Our target was bS6, a protein of the small subunit of the bacterial ribosome. The site in question lay along one of its beta strands and took in the neighbouring strands, loops and a helix.

Here is the target's sequence: MANNYETLVLLSPELAEDNRKEILSNLTSIVDREGGTMVETDDWGMRQLAYPVEKQTRGYYVRLVYTAPGALVAELERNIRITDGIYKFMTVKLAA

And here is the starting design, an 83-residue minibinder: PRELIRITRDLLDADPYFALEEPRVTPLPGGLVGLDLWIYKRSGPEVTIVVNMHRFDANDPRVEDIVRIAVLDFRRMLRERYR

Structure prediction before any mutation:
């Protein structure tokens, strides 16, 4: 059963635009190949942080909106955890 | 590690909108740790949330303060977007 998810990622401000696109493309490809469907990529851009993260006072937020079976989310999050340019993330599972 | 979990529970267990499941601390390269939170809404549509591992230096003397600020910021975002 596919569920609605949102994953908000905070990317390093030190990444060049091409590096950010590559990271995001890898994440969306995981969604596609693991049986999900991307709904939206909501680019919030560079933001001032309320507190330093990895000694940075700014970061780049992107919100991924997708539908997926639950097992996909674990694989997506596993890949996020090992990606050096992603400082934090938050995934929300919404009601079906 | 256990102290990070306790700080997180102290801040989130009493939350009227979100319930915290067992948090986990994940070891990361370079002596860093991540903090995983599993949260769901107490009422209304089901919501399951995993918080990013902030990459915390477990040996930083300020780590507890840093984690507290991060968890409070996370709680604020949850309340603003998903309450």
């Amino acid at each position: 059963m596919a569920n609605n998810y949102e994953t908000l990622v905070l990317l390093s401000p030190e990444l060049a635009e091409d590096n950010r696109k590559e990271i995001l493309s890898n994440l969306t490809s995981i969604v596609d190949r693991e049986g999900g469907t991307m709904v939206e990529t909501d680019d919030w851009g560079m933001r001032q942080l309320a507190y330093p993260v990895e000694k940075q006072t700014r970061g780049y937020y992107v919100r991924l909106v997708y539908t997926a079976p639950g097992a996909l989310v674990a694989e997506l999050e596993r890949n996020i955890r090992i990606t050096d340019g992603i400082y934090k993330f938050m995934t929300v599972k919404l009601a079906a | 590690p256990r102290e990070l979990i306790r700080i997180t529970r102290d801040l989130l267990d009493a939350d009227p909108y979100f319930a915290l499941e067992e948090p986990r601390v994940t070891p990361l390269p370079g002596g860093l740790v991540g903090l995983d939170l599993w949260i769901y809404k107490r009422s209304g549509p089901e919501v399951t949330i995993v918080v990013n591992m902030h990459r915390f230096d477990a040996n930083d003397p300020r780590v507890e303060d840093i984690v507290r600020i991060a968890v409070l910021d996370f709680r604020r975002m949850l309340r603003e977007r998903y309450r």

Every structure and outcome I describe was computed, not measured. Each candidate was made from the best design so far, which I call the baseline, and mutations always refer to the binder.

The first candidate, E46F/D73T, removed acids from a loop and from helix 2. The start had no reliable placement on the target, so their contacts were unknown. Set against the baseline, this variant was a weaker predicted binder. Its own placement was also uncertain, leaving the loss unexplained.

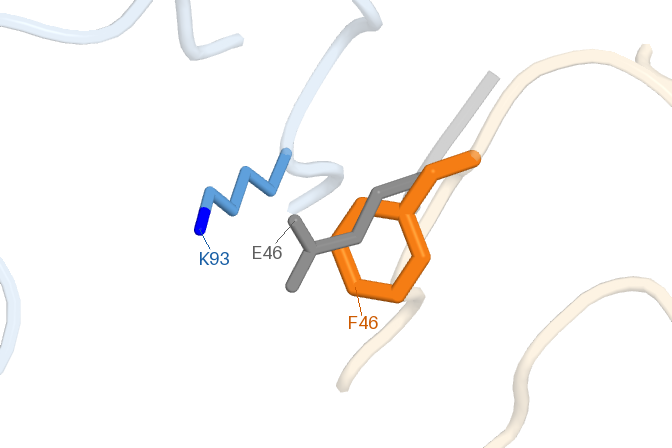
E46F near target K93, with the old side chain in gray, the new one in orange and the target in blue. These views use one predicted model apiece and draw its polar contacts as dashes; the text counts only contacts that most of the models share.

Next, E46I/R55V/R81T removed charges from the binder's loop, strand 3 and helix 2, again with no known contacts. The way I saw it, this was a loss for predicted binding. No trustworthy pose emerged to suggest why.

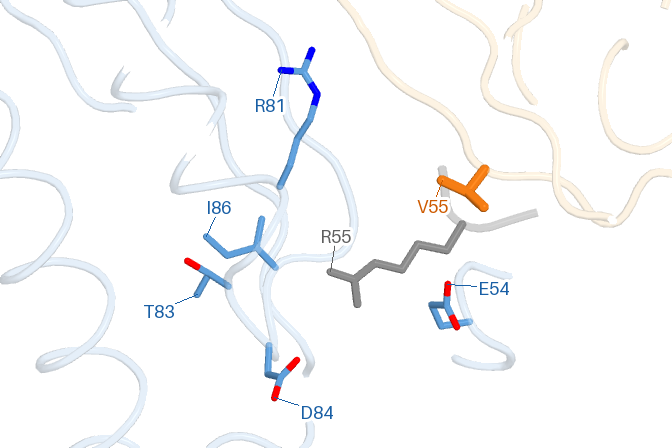
R55V with target E54, R81, T83, D84 and I86.

V47S/M77S put serines in place of hydrophobic residues in the loop and helix 2, whose partners were likewise unknown. Predicted recognition of the target was poorer than in the baseline. The complex remained too uncertain to interpret.

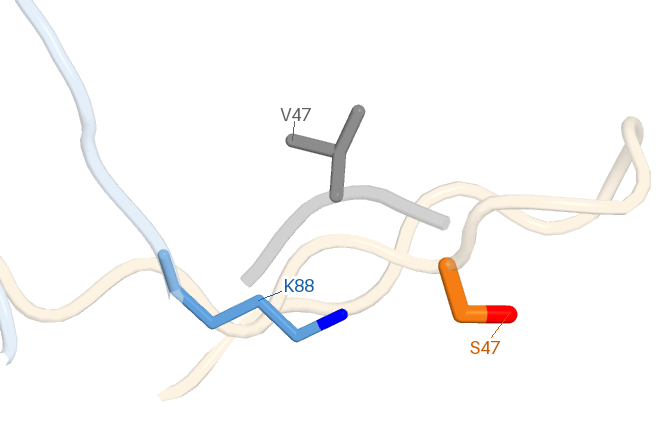
V47S near target K88, with the old binder laid onto the new pose.

I49M/H54G/I69K changed two positions in strand 3 and one in helix 2 of the still unplaced binder. Against the baseline, this variant was a far stronger predicted binder, and it became the new baseline. A credible pose appeared: binder M49 packed against target V92, G54 grazed target Y87 and K88, and K69 made no lasting contact. Removing the histidine may have let the strand settle against the target, although this candidate alone could not separate the mutations.

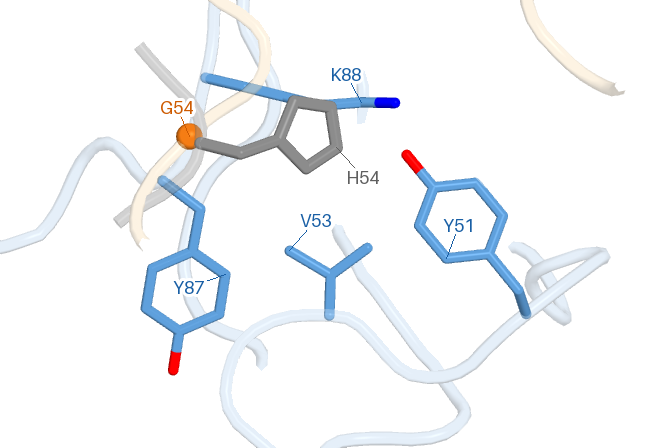
H54G among target Y51, V53, Y87 and K88.

D36Q/T48Q/V51Q introduced three glutamines. In strand 2, D36 had formed a salt bridge with target R81; in strand 3, T48 had shared a backbone hydrogen bond with target K93, and V51 had rested on target M90. I read this as a large loss for predicted binding. The pose became unreliable again, plausibly because a charge pair and a hydrophobic contact were disturbed together.

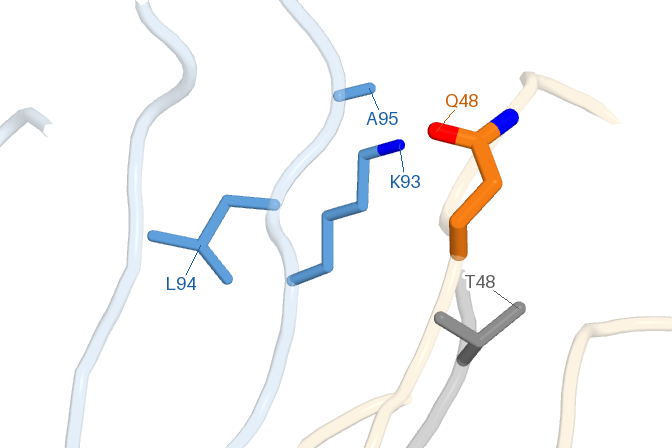
T48Q beside target K93, L94 and A95.

Then came V50T/F74L. In strand 3, V50 had packed against target E77 and paired its backbone with target T91, while F74 in helix 2 had leaned on target M90. Modelled recognition was greatly improved, and both mutations were carried forward. T50 kept the backbone bond, and L74 only brushed target M90, which binder M49 and L78 now packed against. Threonine may have suited the acidic neighbour better, or the smaller leucine may have let other side chains close in.

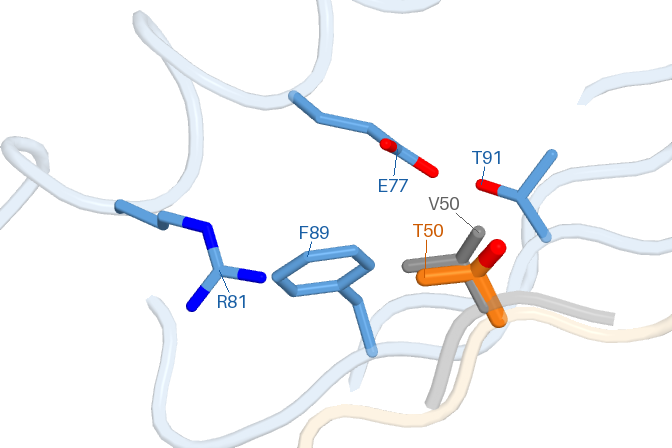
V50T with target E77, R81, F89 and T91.

In M49L/Y82L, the methionine had covered target M90 and V92, and the helix 2 tyrosine had hydrogen-bonded to target E6 while lying against V92 and L94. Compared with the baseline, the variant was a weaker predicted binder. L49 kept both partners, but L82 kept only target V92, and binder M77 and L78 came away from target M90. I suspected the loss of tyrosine's hydroxyl and reach, though it was not tested alone.

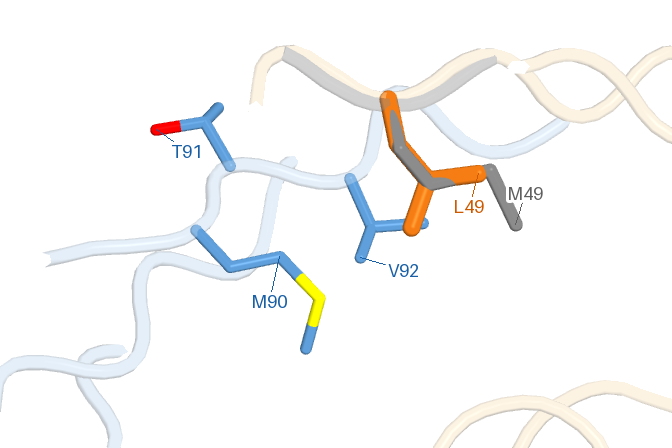
M49L against target M90, T91 and V92.

M49I/K69I restored two starting residues, where M49 had contacted target M90 and V92 and K69 had skimmed target Y51. To my eye this was essentially a non-event for predicted binding, and the baseline stayed. I49 held the same partners, and I69 packed against target Y51 as binder D73 lost that contact. Since both reversions were tolerated, H54G looked the likeliest source of the earlier gain.

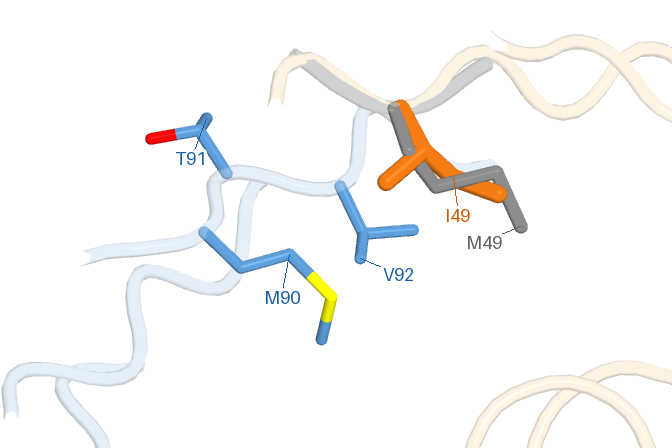
M49I against target M90, T91 and V92.

V47E/V51P/M77E altered a loop valine that had lightly touched target V92, K93 and A95, along with two residues seated on target M90. Computed recognition was poorer than in the baseline. E47 packed against target L94 and A95 and bonded to the latter's backbone, while binder E46 lost its bond there. P51 still met target M90, but binder E77 merely grazed target W44. A charge beside the hydrophobic patch, or a proline within a strand, could have outweighed the new contacts.

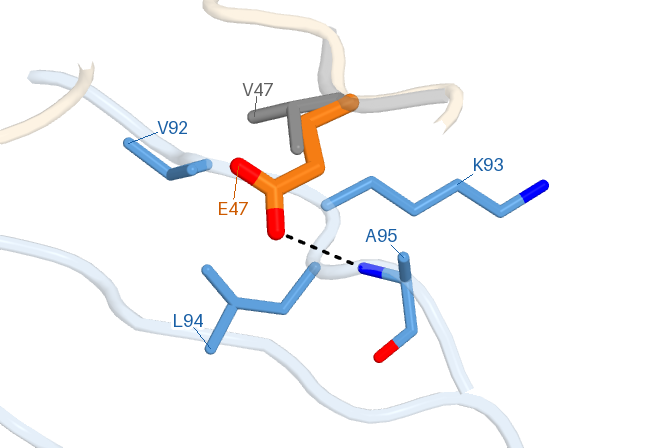
V47E with target V92, K93, L94 and A95.

G34E/K69I replaced a strand 2 glycine that had no stable contact and the lysine at the edge of target Y51. Set against the baseline, the variant was a roughly equivalent predicted binder and was not kept. E34 formed a salt bridge with target R81 and I69 met target Y51, but binder R55 lost its bridge to target E54 and binder D73 left Y51. Gains and losses may have cancelled.

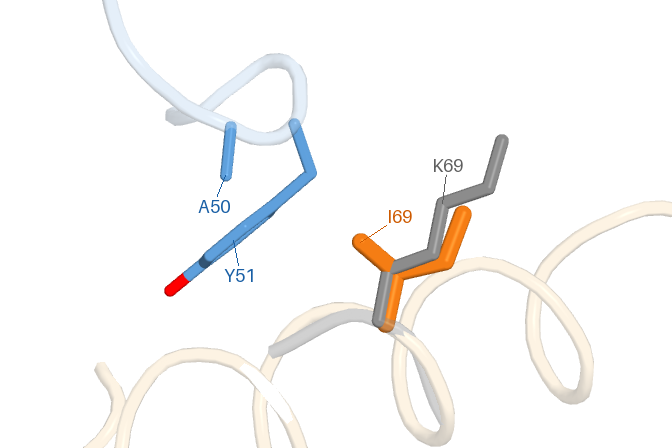
K69I beside target A50 and Y51.

T48V/K69I paired that same lysine mutation with a change to the threonine whose backbone had bonded to target K93. As I saw it, this was a loss for predicted binding. The backbone bond survived and I69 again took over target Y51 from binder D73, but binder M49 slipped off target M90. Because K69I had appeared in two neutral candidates, I inferred that threonine's hydroxyl was probably useful at position 48.

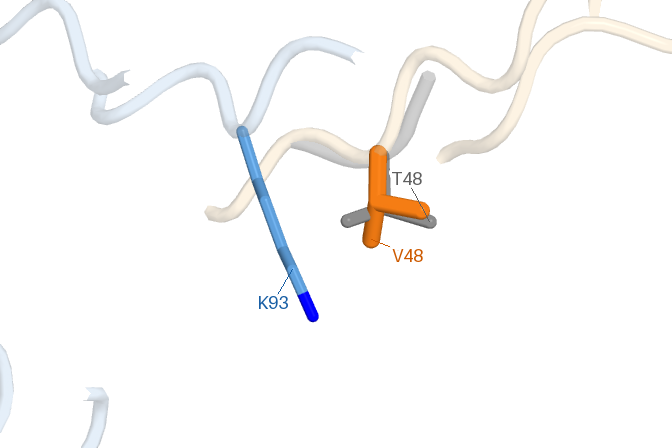
T48V beside target K93.

In T50S/K69M/A70L, the threonine had paired with target T91, the lysine had brushed target Y51, and the helix 2 alanine had packed against that ring. Predicted recognition was far poorer than in the baseline. S50 kept the backbone bond and binder M69 and I66 reached target Y51, but L70 made only glancing contacts. Binder D73 lost target A50 and Y51, and binder M49 lost target M90. Leucine may have been too bulky for alanine's place, shifting the helix.

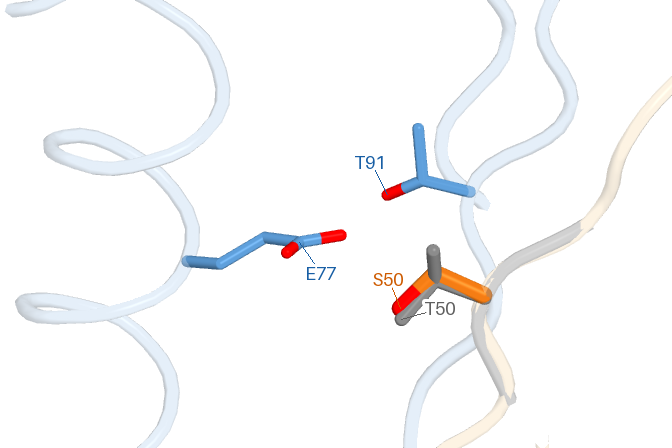
T50S with target E77 and T91.

G34E/G44D put acids at two glycines, in strand 2 and a loop, neither of which had a steady partner. Against the baseline, this variant was a stronger predicted binder, and it took over as baseline. E34 bridged to target R81 and D44 just reached target A95, where binder V47 gained packing and binder E46 lost a backbone bond. The charge pair was a plausible help, but it had brought no net gain alongside K69I, so G44D or the combination may have mattered.

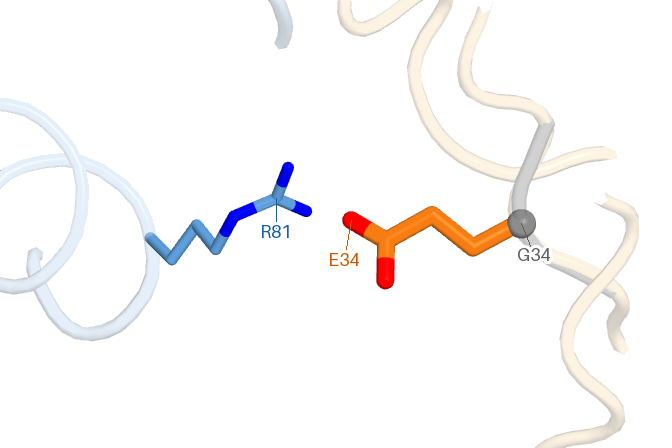
G34E with target R81.

T48A/T50R/V51M reworked strand 3, where the threonines had paired with target K93 and T91 and the valine had touched target M90. I took this as a large loss for modelled binding. Those contacts persisted, and R50 even added a salt bridge to target E77. However, binder M49 and L78 left target M90, and binder Y82 traded target L94 for M90. The longer side chains may have upset the surrounding fit.

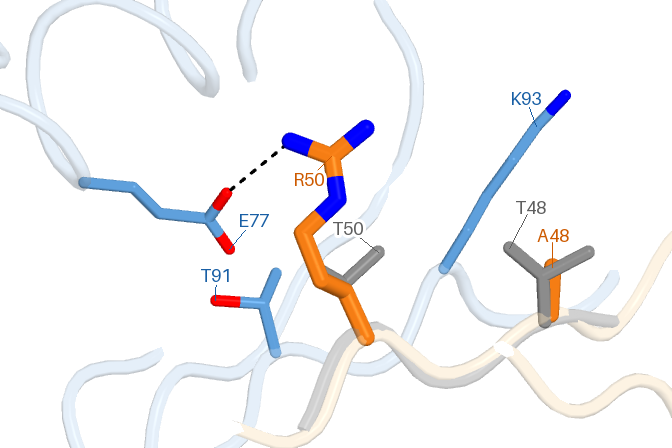
T50R and T48A with target E77, T91 and K93.

V51I/A70L/M77F enlarged three residues: V51 and M77 had rested on target M90, and A70 on target Y51. Expected recognition was much poorer than in the baseline. Each kept its partner, and F77 added target L8 and W44, yet binder M49, D73 and Y82 lost target M90, A50 and L94, respectively. My inference was that the interface had become overfilled.

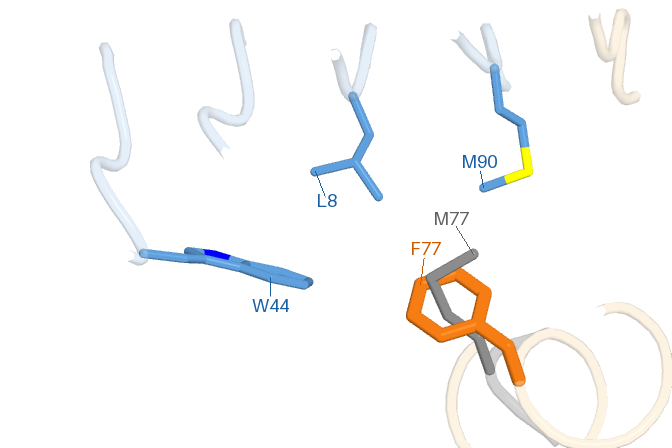
M77F among target L8, W44 and M90.

M53E/G54I changed strand 3 neighbours with only faint contacts, M53 to target Y51 and K88, and G54 to target Y87 and K88. Beside the baseline, the variant was a far weaker predicted binder. E53 packed against target R81 and F89, I54 grazed target Y51, and binder M49 lost target M90. This fitted a need for glycine's small size or flexibility at position 54, though the new acid could also have contributed.

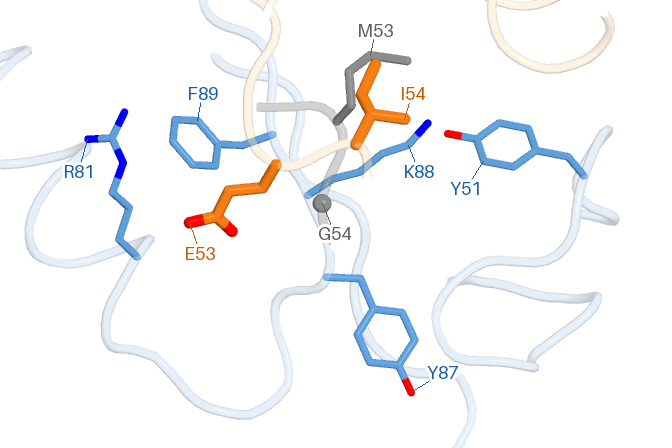
M53E and G54I with target Y51, R81, Y87, K88 and F89.

V51A/R55W shrank the valine on target M90 and replaced an arginine that had only skimmed target E54. The way I read it, this was a loss for predicted binding. Both new residues kept the same partners, so the contacts did not explain the result.

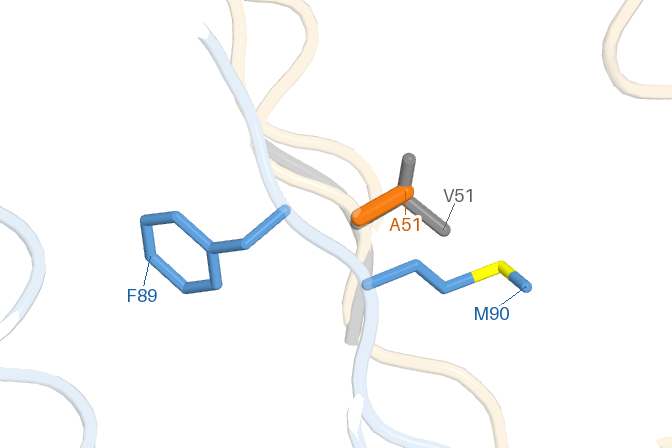
V51A beside target F89 and M90.

In N52R/D73N, the strand 3 asparagine had packed against target F89 and bonded to its backbone, and the aspartate had lain against target A50 and Y51. Predicted recognition was far poorer than in the baseline. Those contacts remained, but R52 pressed against the like-charged target R81, whose salt bridge with binder E34 disappeared. Repulsion seemed the likeliest cause, although D73N could have shared the blame.

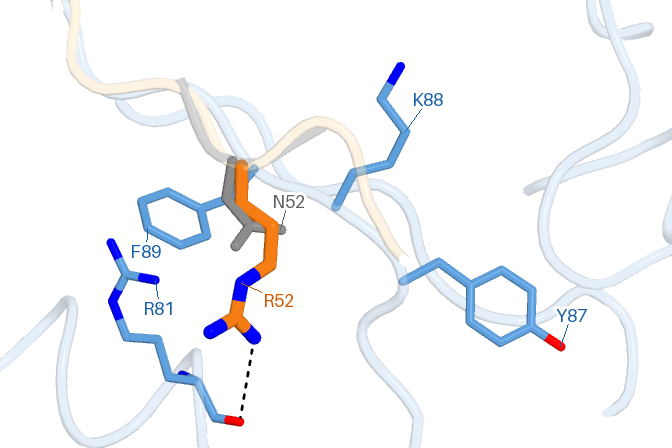
N52R with target R81, Y87, K88 and F89.

The best design overall therefore carried G34E/G44D/I49M/V50T/H54G/I69K/F74L. It had a confidently modelled interface and was predicted to bind far better than the start.

Here is its sequence: PRELIRITRDLLDADPYFALEEPRVTPLPGGLVELDLWIYKRSDPEVTMTVNMGRFDANDPRVEDIVRKAVLDLRRMLRERYR

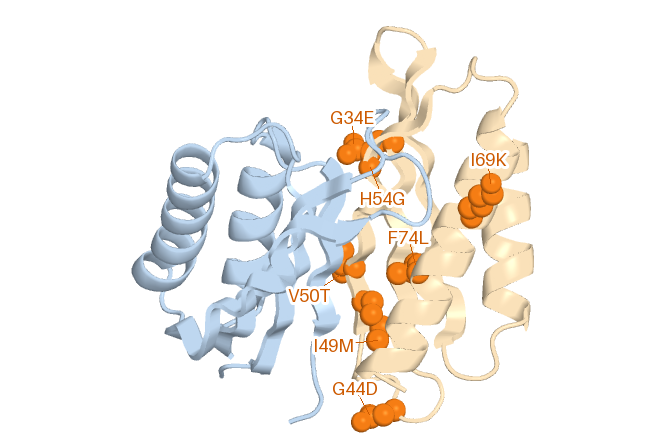
The whole final complex, with the target in pale blue, the binder in pale orange and side chains that differ from the start as orange spheres.

So what did this target want from a binder? The predictions favored a strand paired with its own, through the backbones of binder T48, T50 and N52 and target K93, T91 and F89, with glycine at binder position 54. They favored moderately sized hydrophobic residues around target M90 and V92: methionine or isoleucine at binder position 49, together with V51, M77 and L78. In the binder's helix, they favored a small A70 and a retained D73 against target Y51, and Y82 to reach target E6 while packing on V92 and L94. Opposite target R81, they favored acids at binder positions 34 and 36.

Because mutations always came in groups, these single-position preferences remained inferences. With that caution, the predictions argued against a positive charge at binder position 52, bulk at 54 or 70, replacing the threonines at 48 and 50, and polar or oversized side chains around target M90, even where such changes added contacts of their own.